User: Which two chains are we working with, and where do they meet?

Model: The target is L-carnitine dehydrogenase from Alphaproteobacteria, possibly one domain of it, and the binder is an 84-residue minibinder.
Target sequence: MLQISTPLELHTEIVRPEWIDHNGHMNSAYYVLAFDEAGTSLFRYFGVSEEYRKNAGSGIFVGDYHVHYSREVVEGDPLRFTHLIINCDERKVHYWQEMFHATKGYLAAQCEVIMLHVSLSTRRVTPFPPEIFAKIKSVCEIHAKAPPPANLGHVIRIRRKERL
Starting binder: GSLDVDFKFFYREVSSGEFALSAATALARYTADDGETRYFKMAESITEEEARRNGLFLGDPEAFRRFIRRFIRRFFRRLRRRLS

Predicted starting complex, target first:
Amino acid sequence: MLQISTPLELHTEIVRPEWIDHNGHMNSAYYVLAFDEAGTSLFRYFGVSEEYRKNAGSGIFVGDYHVHYSREVVEGDPLRFTHLIINCDERKVHYWQEMFHATKGYLAAQCEVIMLHVSLSTRRVTPFPPEIFAKIKSVCEIHAKAPPPANLGHVIRIRRKERL
Amino acid sequence: GSLDVDFKFFYREVSSGEFALSAATALARYTADDGETRYFKMAESITEEEARRNGLFLGDPEAFRRFIRRFIRRFFRRLRRRLS
């Protein structure tokens, strides 16, 4: 029986030369791209792969990212990514990603994501196949035992300083 | 200070079974060391013609990555000007 780690560690990168801006550190746009690729690894792990998309006519859709930038990384830095499944239902997964310098151990950035499962033929949010959802749900239940991330907020509330 | 940014990407069906990127937004919250917050936003609309020219369809990760690199770089250039 496979053990489910908390959080999941499914993805690594090495910071590439093309990711570096003229100021000598990883460009902020590439942080988002790296988180996006890490999300691809997560859903491949759950069985929602490129092949699944072709065969089932369904896939995943990310409508937003919430990113907290903490520290810079530079060319050649090894990165490791973690995923914590915050919540899920038959149609969506709410997850939290962290990016660390893999050997120095410091946190570079965090990302909060809501991922929707979508039928490409009907253009509607649709349930995951039961076997895929069962795996997602089992990981979510295991991860629910961990303390929630301190910065968990789902989305930025876009407010001028007004009371509601 | 600290910085948080929401990036949102919107798709619209442009023909049967084709979903094209139609809009992107970025909203940033900058919190200064004294706790004062400032908000910045940017939005871009993408026409169907532009989406087709650049291959910006749902499920095309290379095209999407090229777009978000350009969009986010532009956002941070504007943000830096306003914070300096």
Nobody has measured binding here; the structures and the effects of every substitution alike are a structure prediction model's output.

The binder meets two main target surfaces. Its first strand, from Asp4 to Phe7, runs along the target strand holding Tyr65 to Tyr69, with backbone pairing at Val67 and Tyr65. Its second helix, from Arg65 to Phe76, lies on the target helix that includes Ser28, Tyr30, Leu33, Asp36 and Glu37. The target also offers a basic patch at Arg123 and Arg124.

User: The first candidate combines Tyr39 to Val with Phe76 to Leu. What do those residues do beforehand?

Model: Tyr39 only grazes the target's Arg157, while Phe76 sits against Ser28 and Tyr69. The pair is predicted to be strongly damaging, so the baseline stays. The model finds no placement it trusts, so no new contacts can be read. Losing an aromatic ring beside Tyr69 may contribute, but the two substitutions aren't separated.

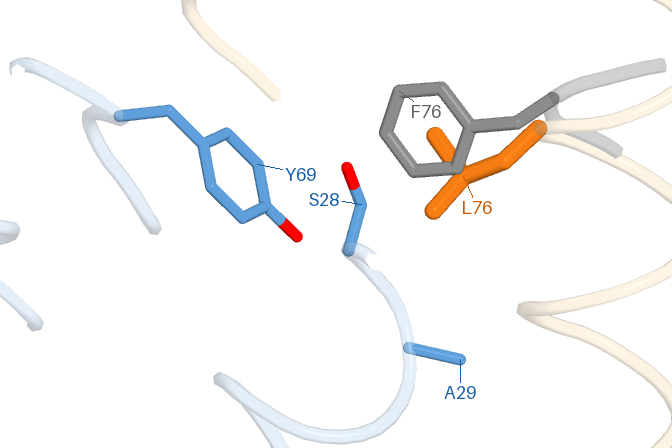
Phe76 to Leu, with the old side chain gray, the new one orange and target residues Ser28, Ala29 and Tyr69 blue. Only one of the repeated predictions is pictured each time, with dashes for its possible hydrogen bonds; the discussion ignores those that don't recur across predictions.

User: Next come Lys8 to Glu, Arg29 to Tyr and Phe76 to Val, together. Does a reversed charge at position 8 matter?

Model: Lys8 lies close to Gly63 and Asp64 of the target, Arg29 makes slight contact with Ile156, and Phe76 is again on Ser28 and Tyr69. This candidate scores below the baseline, which is kept. Again there is no reliable pose to inspect. An acid at position 8 would probably be repelled by Asp64, though the other two changes could share the blame.

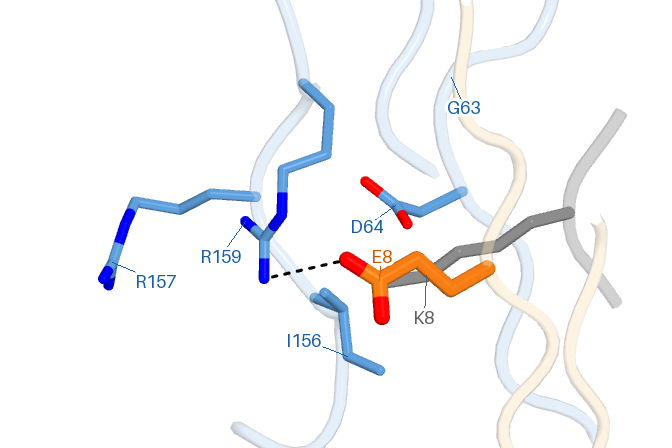
Lys8 to Glu, shown near target residues Gly63, Asp64, Ile156, Arg157 and Arg159.

User: What about a single, small substitution, Thr37 to Ser?

Model: Thr37 has no lasting contact with the target. The swap is predicted to be tolerated, with essentially no change, and the baseline isn't replaced. Ser37 lightly touches the target's Glu162. Elsewhere, the binder's Glu13 forms a salt bridge with Arg124 and its Pro61 rests on Arg53. Both side chains are small and polar at a spot with little contact, which probably explains the neutral result.

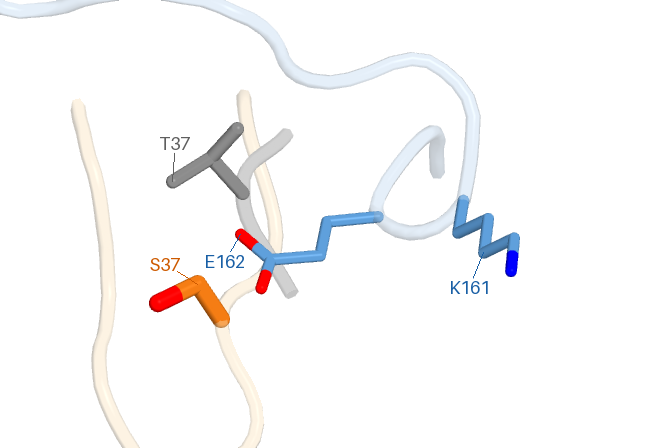
Thr37 to Ser, with target residues Lys161 and Glu162.

User: Then Tyr39 to Leu is paired with Phe76 to Trp. Could a bigger ring at 76 help?

Model: The starting contacts are as before: Tyr39 near Arg157, Phe76 against Ser28 and Tyr69. The pair is predicted to weaken binding, and the baseline stands. With no dependable pose, the cause can't be seen. Trp is aromatic but bulkier than Phe, so it may be too large for this spot, if position 76 is responsible at all.

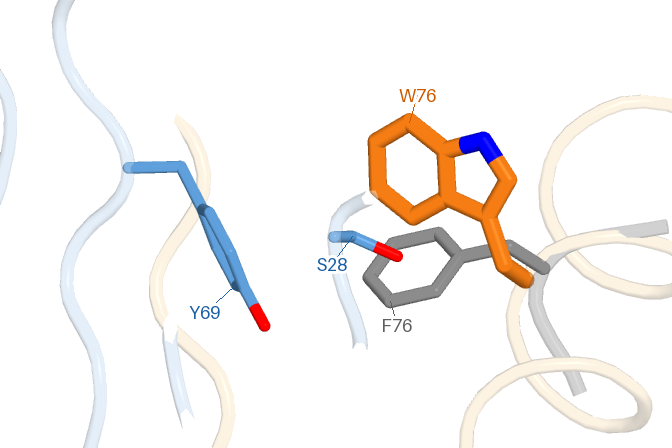
Phe76 to Trp, drawn with target residues Ser28 and Tyr69.

User: Now Asp6 to Thr with Thr37 to Pro. Is the charge at position 6 needed?

Model: Asp6 lies against the target's His66, and Thr37 still has no steady partner. The modelled interaction is about as strong as before, so the baseline is unchanged. Thr6 makes a hydrogen bond to His66, and Pro37 touches nothing consistently. A polar side chain without a charge can apparently serve beside this histidine.

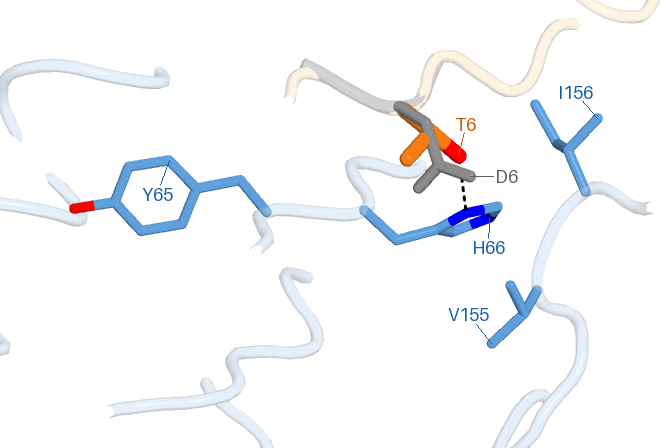
Asp6 to Thr, with target residues Tyr65, His66, Val155 and Ile156.

User: The next candidate has Glu13 to Ala and Arg65 to Tyr. What is at stake?

Model: Glu13 is just within reach of Arg123. Arg65 does more, packing on Leu33 and forming salt bridges with Asp36 and Glu37. The double change is predicted to destabilize the complex, and the baseline is retained. No trustworthy pose emerges. Tyr lacks the positive charge that pairs with those two acids, a likely part of the loss, although Glu13 changes too.

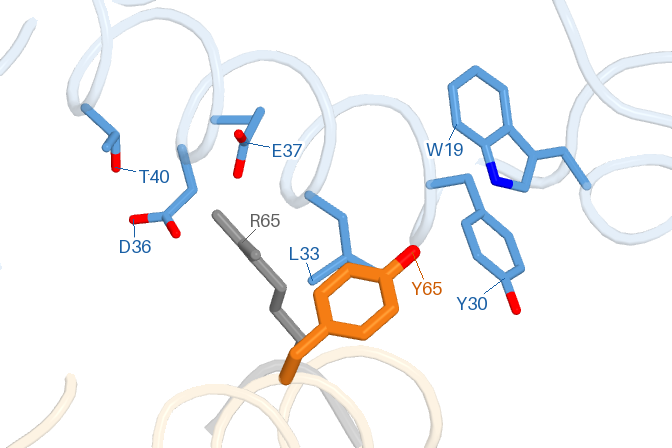
Arg65 to Tyr, laid onto the earlier design's pose beside target residues Trp19, Tyr30, Leu33, Asp36, Glu37 and Thr40.

User: Then Phe7 to Leu and Tyr11 to Phe, both in the binder's first two strands?

Model: Phe7 packs on Val32 and Val67 and pairs through its backbone with Tyr65; Tyr11 packs on the target's Phe61. Together the substitutions are predicted to strengthen binding, and this candidate becomes the baseline. Leu7 keeps the backbone pairing and packs on Val32 and Tyr65, while Phe11 has no steady contact. Glu13 gains a salt bridge with Arg124, and Pro61 now packs on Phe61. A smaller nonpolar side chain may fit better at 7, but the share of each change is unknown.

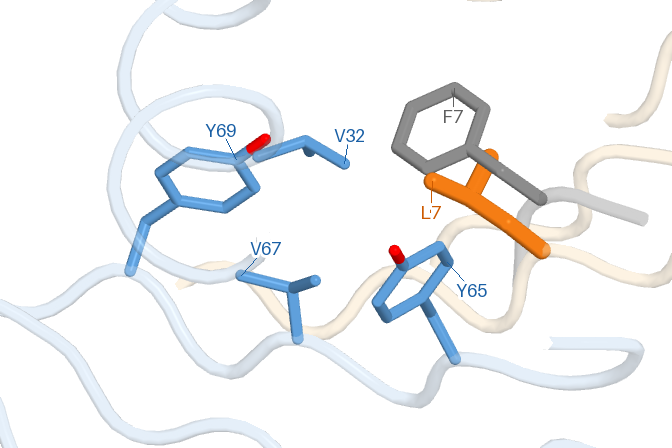
Phe7 to Leu, with target residues Val32, Tyr65, Val67 and Tyr69.

User: On that new baseline, Asp4 to Thr, Tyr39 to Asp and Phe64 to Val are tried at once. What do the old residues hold?

Model: Asp4 hydrogen-bonds to His68 and packs on it and Ile156. Tyr39 packs on Arg157 and Ile158, and Phe64 brushes Val62. The modelled interaction gets much weaker, so the baseline is kept. The pose is too uncertain to show new contacts. Three sites lose size or aromatic surface, which may matter, but nothing here tells them apart.

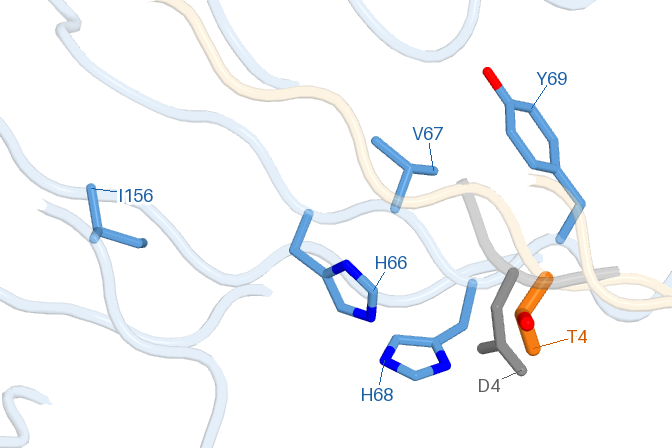
Asp4 to Thr, near target residues His66, Val67, His68, Tyr69 and Ile156.

User: What happens with Asp4 to Glu plus Phe19 to Leu?

Model: Asp4 has the contacts just described, and Phe19 packs on Arg123. This candidate scores below the baseline, which remains. Yet Glu4 reaches His154 with a hydrogen bond and still packs on His68 and Ile156, while Leu19 moves to Arg124. Glu18 packs on Arg123, Phe64 packs on Phe61, and Arg80 forms a salt bridge with Asp21. These contacts don't explain the decline.

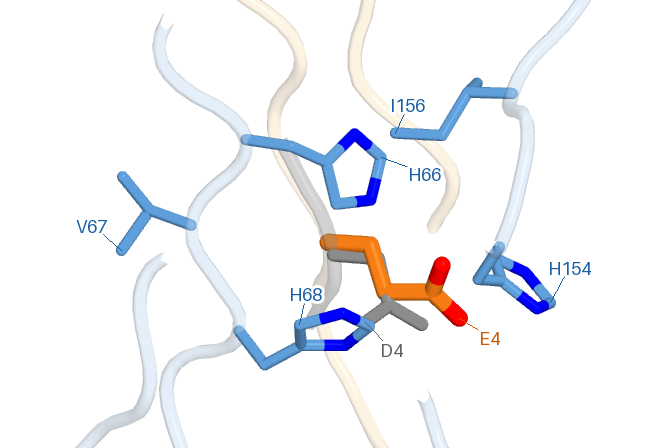
Asp4 to Glu, in the pair with Phe19 to Leu, with target residues His66, Val67, His68, His154 and Ile156.

User: Asp4 to Glu returns, now with Gly1 to Met and Ile68 to Leu. Does the company change the result?

Model: Gly1 touches nothing steadily, Asp4 is on His68 and Ile156, and Ile68 barely meets Leu33. This trio is predicted to be advantageous and becomes the baseline. Glu4 hydrogen-bonds to both His68 and His154, Leu68 packs on Leu33, and Met1 stays without contact. The longer acid probably helps by spanning two histidines, though the credit is shared.

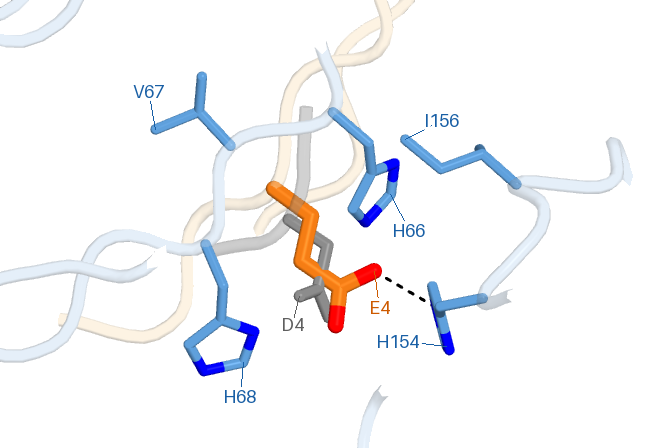
Asp4 to Glu, in the trio with Gly1 to Met and Ile68 to Leu, beside target residues His66, Val67, His68, His154 and Ile156.

User: Next, Leu3 to Phe, Tyr39 to Ser and Arg65 to Leu. Which contacts could go?

Model: Leu3 packs on Tyr69 and pairs with its backbone. Tyr39 packs on Ile156, Arg157 and Ile158 and hydrogen-bonds to the backbone of Arg157. Arg65 has a salt bridge with Asp36. The combination is predicted to be severely damaging, and the baseline holds. Phe3 keeps both contacts, but Ser39 has none that last and Leu65 only grazes Asp36. Glu4 and Arg29 also lose His154. Removing the positive charge at 65 is one likely cost among several.

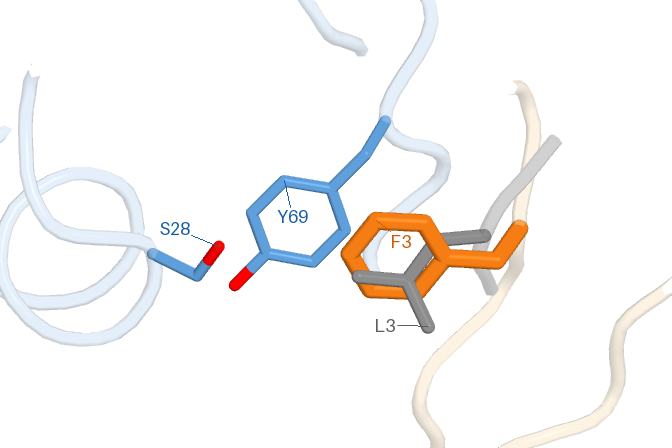
Leu3 to Phe, with target residues Ser28 and Tyr69.

User: Glu4 to Asp, alone, reverses one earlier change. Is the extra length worth anything?

Model: Glu4 hydrogen-bonds to His68 and His154 and packs on both, as well as on Ile156. The shorter acid is predicted to weaken binding, so Glu4 stays in the baseline. Asp4 keeps His68 and Ile156 but loses His154. As this is the only change, the shorter reach is a reasonable explanation.

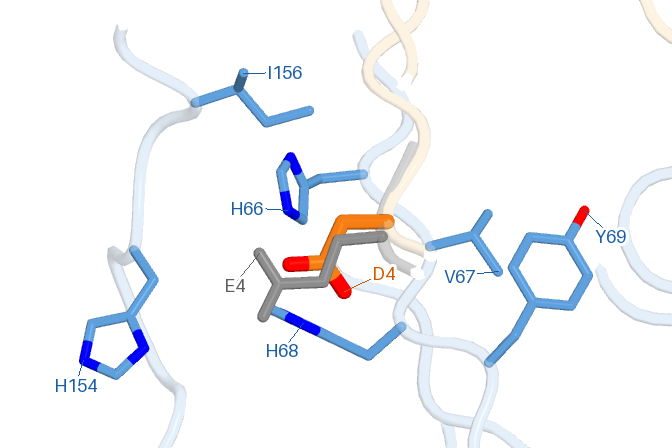
Glu4 to Asp, with target residues His66, Val67, His68, Tyr69, His154 and Ile156.

User: Now two neighbours become aromatic: Gly17 to Tyr and Glu18 to Tyr. What do they face?

Model: Gly17 comes near Arg124, and Glu18 has a salt bridge with Arg123. The pair is predicted to destabilize the complex, and the baseline doesn't move. Tyr17 skims Ser121, Thr122 and Arg123, while Tyr18 packs on Arg123. Trading an acid for a neutral ring next to an arginine probably costs something, though Gly17 changes as well.

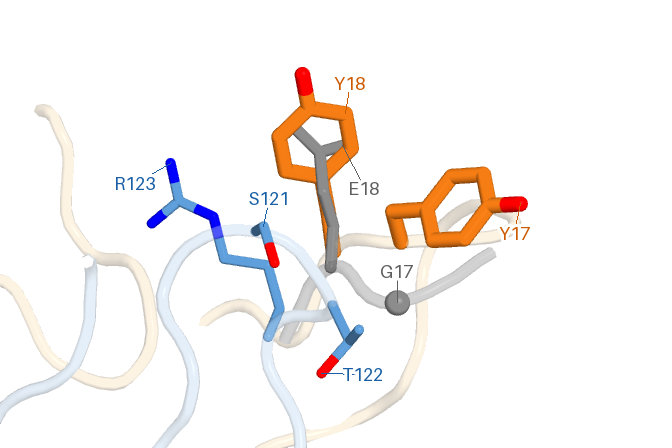
Gly17 to Tyr and Glu18 to Tyr, with the old binder laid onto the new pose near target residues Ser121, Thr122 and Arg123.

User: Phe19 to Leu comes back, this time with Leu27 to Thr. What are they touching?

Model: Phe19 packs on Arg124 and Leu27 on Ile156. This time the modelled interaction gets stronger, and the candidate is the new baseline. Leu19 and Thr27 keep those same partners, and Phe64 gains packing on Val62. The direct contacts barely differ, so they don't say why, or which substitution matters.

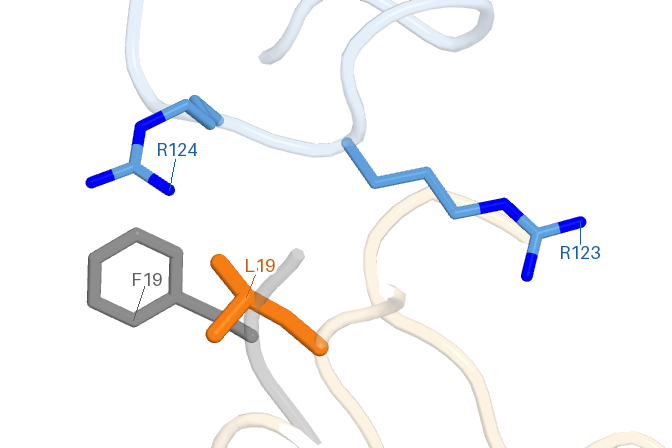
Phe19 to Leu, in the pair with Leu27 to Thr, with target residues Arg123 and Arg124.

User: Phe64 to Val is now tested by itself. How much does that ring carry?

Model: Phe64 packs on Phe61 and Val62. Val here is predicted to be highly damaging, and the baseline keeps its Phe. Val64 holds Phe61 only; Glu4 loses a hydrogen bond to His66, and Leu68 loses Leu33. Phe9 does pack on Tyr65, but Asp6 ends up close to the like-charged Asp64. The smaller side chain probably fills the space less well.

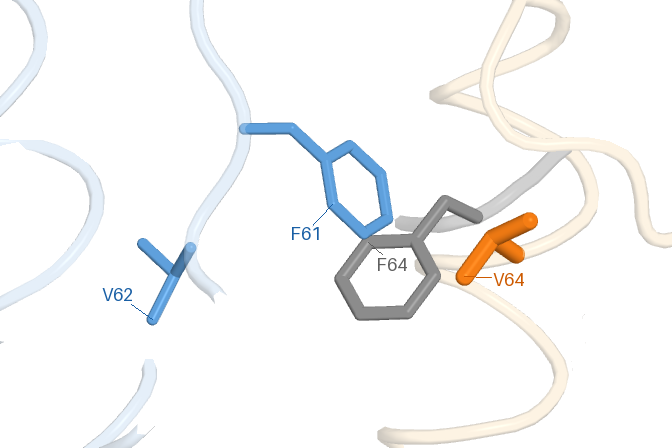
Phe64 to Val, with target residues Phe61 and Val62.

User: Then Lys8 to Thr, Phe40 to Tyr and Phe76 to Tyr. Can hydroxyls stand in?

Model: Lys8 has a salt bridge with Asp64, Phe40 has no steady contact, and Phe76 packs on Ser28, Ala29 and Tyr69. The trio scores far below the baseline, which is kept. Thr8 hydrogen-bonds to Asp64 and packs on Arg163, Tyr40 still touches nothing, and Tyr76 retains only Ser28. Glu4 gains a hydrogen bond to His68, while Leu58 loses Arg124. The lost positive charge at 8 may matter, but it isn't isolated.

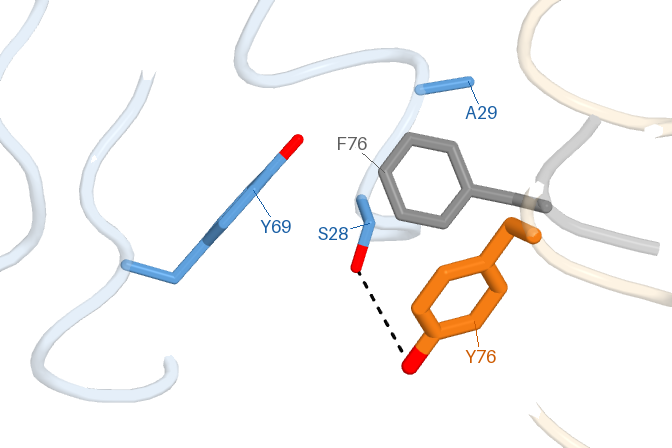
Phe76 to Tyr, with target residues Ser28, Ala29 and Tyr69.

User: Another trio: Phe40 to Leu, Arg65 to Glu and Arg80 to Glu. What about two charge reversals on the helix?

Model: Phe40 is without a partner, Arg65 lies near Asp36 and Glu37, and Arg80 packs on His22 and forms a salt bridge with Asp21. The set is predicted to weaken binding greatly, leaving the baseline in place. No confident arrangement is available. Acids facing target acids should repel, a likely contributor.

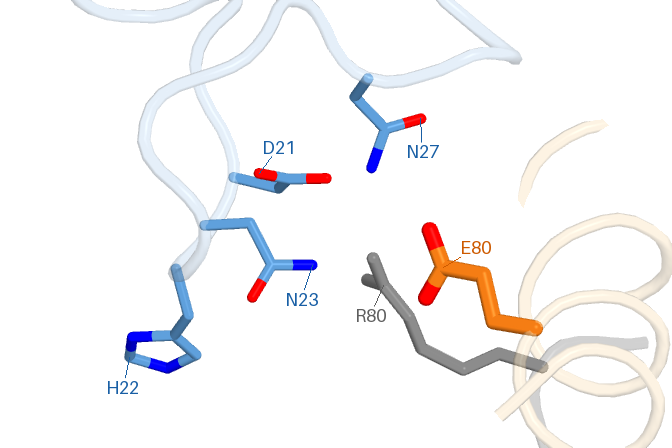
Arg80 to Glu, with target residues Asp21, His22, Asn23 and Asn27.

User: And Phe10 to Pro, alone in its loop?

Model: Phe10 makes no steady contact with the target. The substitution is predicted to stabilize the complex by a large margin, and it enters the baseline. Pro10 touches nothing either, but the pose shifts: Phe9 packs on Asp64 and Tyr65, and Glu13 forms a salt bridge with Lys92. Glu18, Leu19 and Leu58 lose contacts with Arg123, Arg124 and Phe61 respectively. The benefit seems indirect, and the contacts alone don't explain its size.

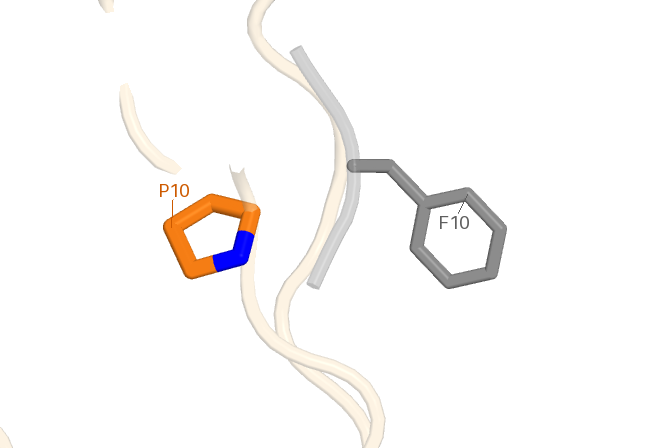
Phe10 to Pro, with no target residue close enough to be drawn.

User: Which design is the best overall, then?

Model: It is this last one, which carries Met1, Glu4, Leu7, Pro10, Phe11, Leu19, Thr27 and Leu68, and is predicted to be far better than the start.
Final binder: MSLEVDLKFPFREVSSGELALSAATATARYTADDGETRYFKMAESITEEEARRNGLFLGDPEAFRRFLRRFIRRFFRRLRRRLS

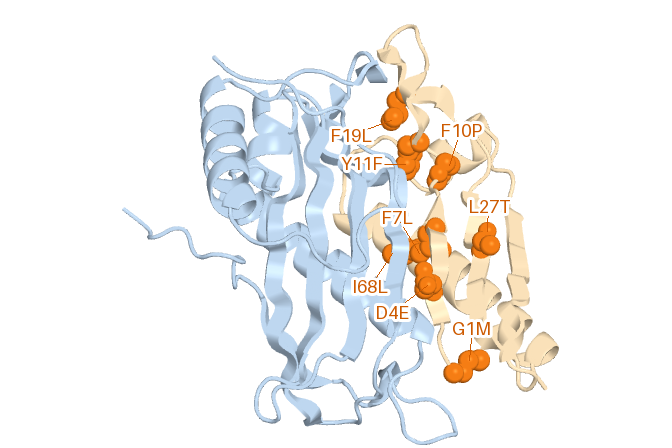
The whole final complex, target pale blue and binder pale orange, with the side chains that differ from the start as orange spheres.

User: What does this target want from a binder?

Model: The predictions favor a first strand that pairs with the target strand from Gly63 to Tyr69, through the backbones of Leu3, Val5, Leu7 and Phe9. Position 4 favors Glu over the shorter Asp, near His66 and His68. At 6, a polar side chain that can bond His66 is enough. Position 8 favors Lys opposite Asp64; both replacements came in losing groups, so that is less certain.

On the helix, position 64 wants the large ring of Phe, the clearest demand there, since Val alone is strongly damaging. Leu68 suits the nonpolar surface around Val32 and Leu33. Arg65 answers Asp36 and Glu37, and Tyr, Leu and Glu all appear only in weaker candidates. Phe76 sits by Ala29 and Tyr69, and Leu, Val, Trp and Tyr likewise never appear in an improved one. Other changes accompanied each of these, so both lessons are probable, not proven.

Toward the basic patch, acids suit: Glu13 pairs with Arg91 and Lys92, and Glu48 with Arg123. Leu19 is acceptable, but its record is mixed.

What to avoid, then, is acid facing Asp36, Glu37 or Asp64, and a trimmed side chain at 64. Position 37 tolerates change. Position 10 is a reminder that a residue touching nothing can still matter: Pro there is predicted to help greatly.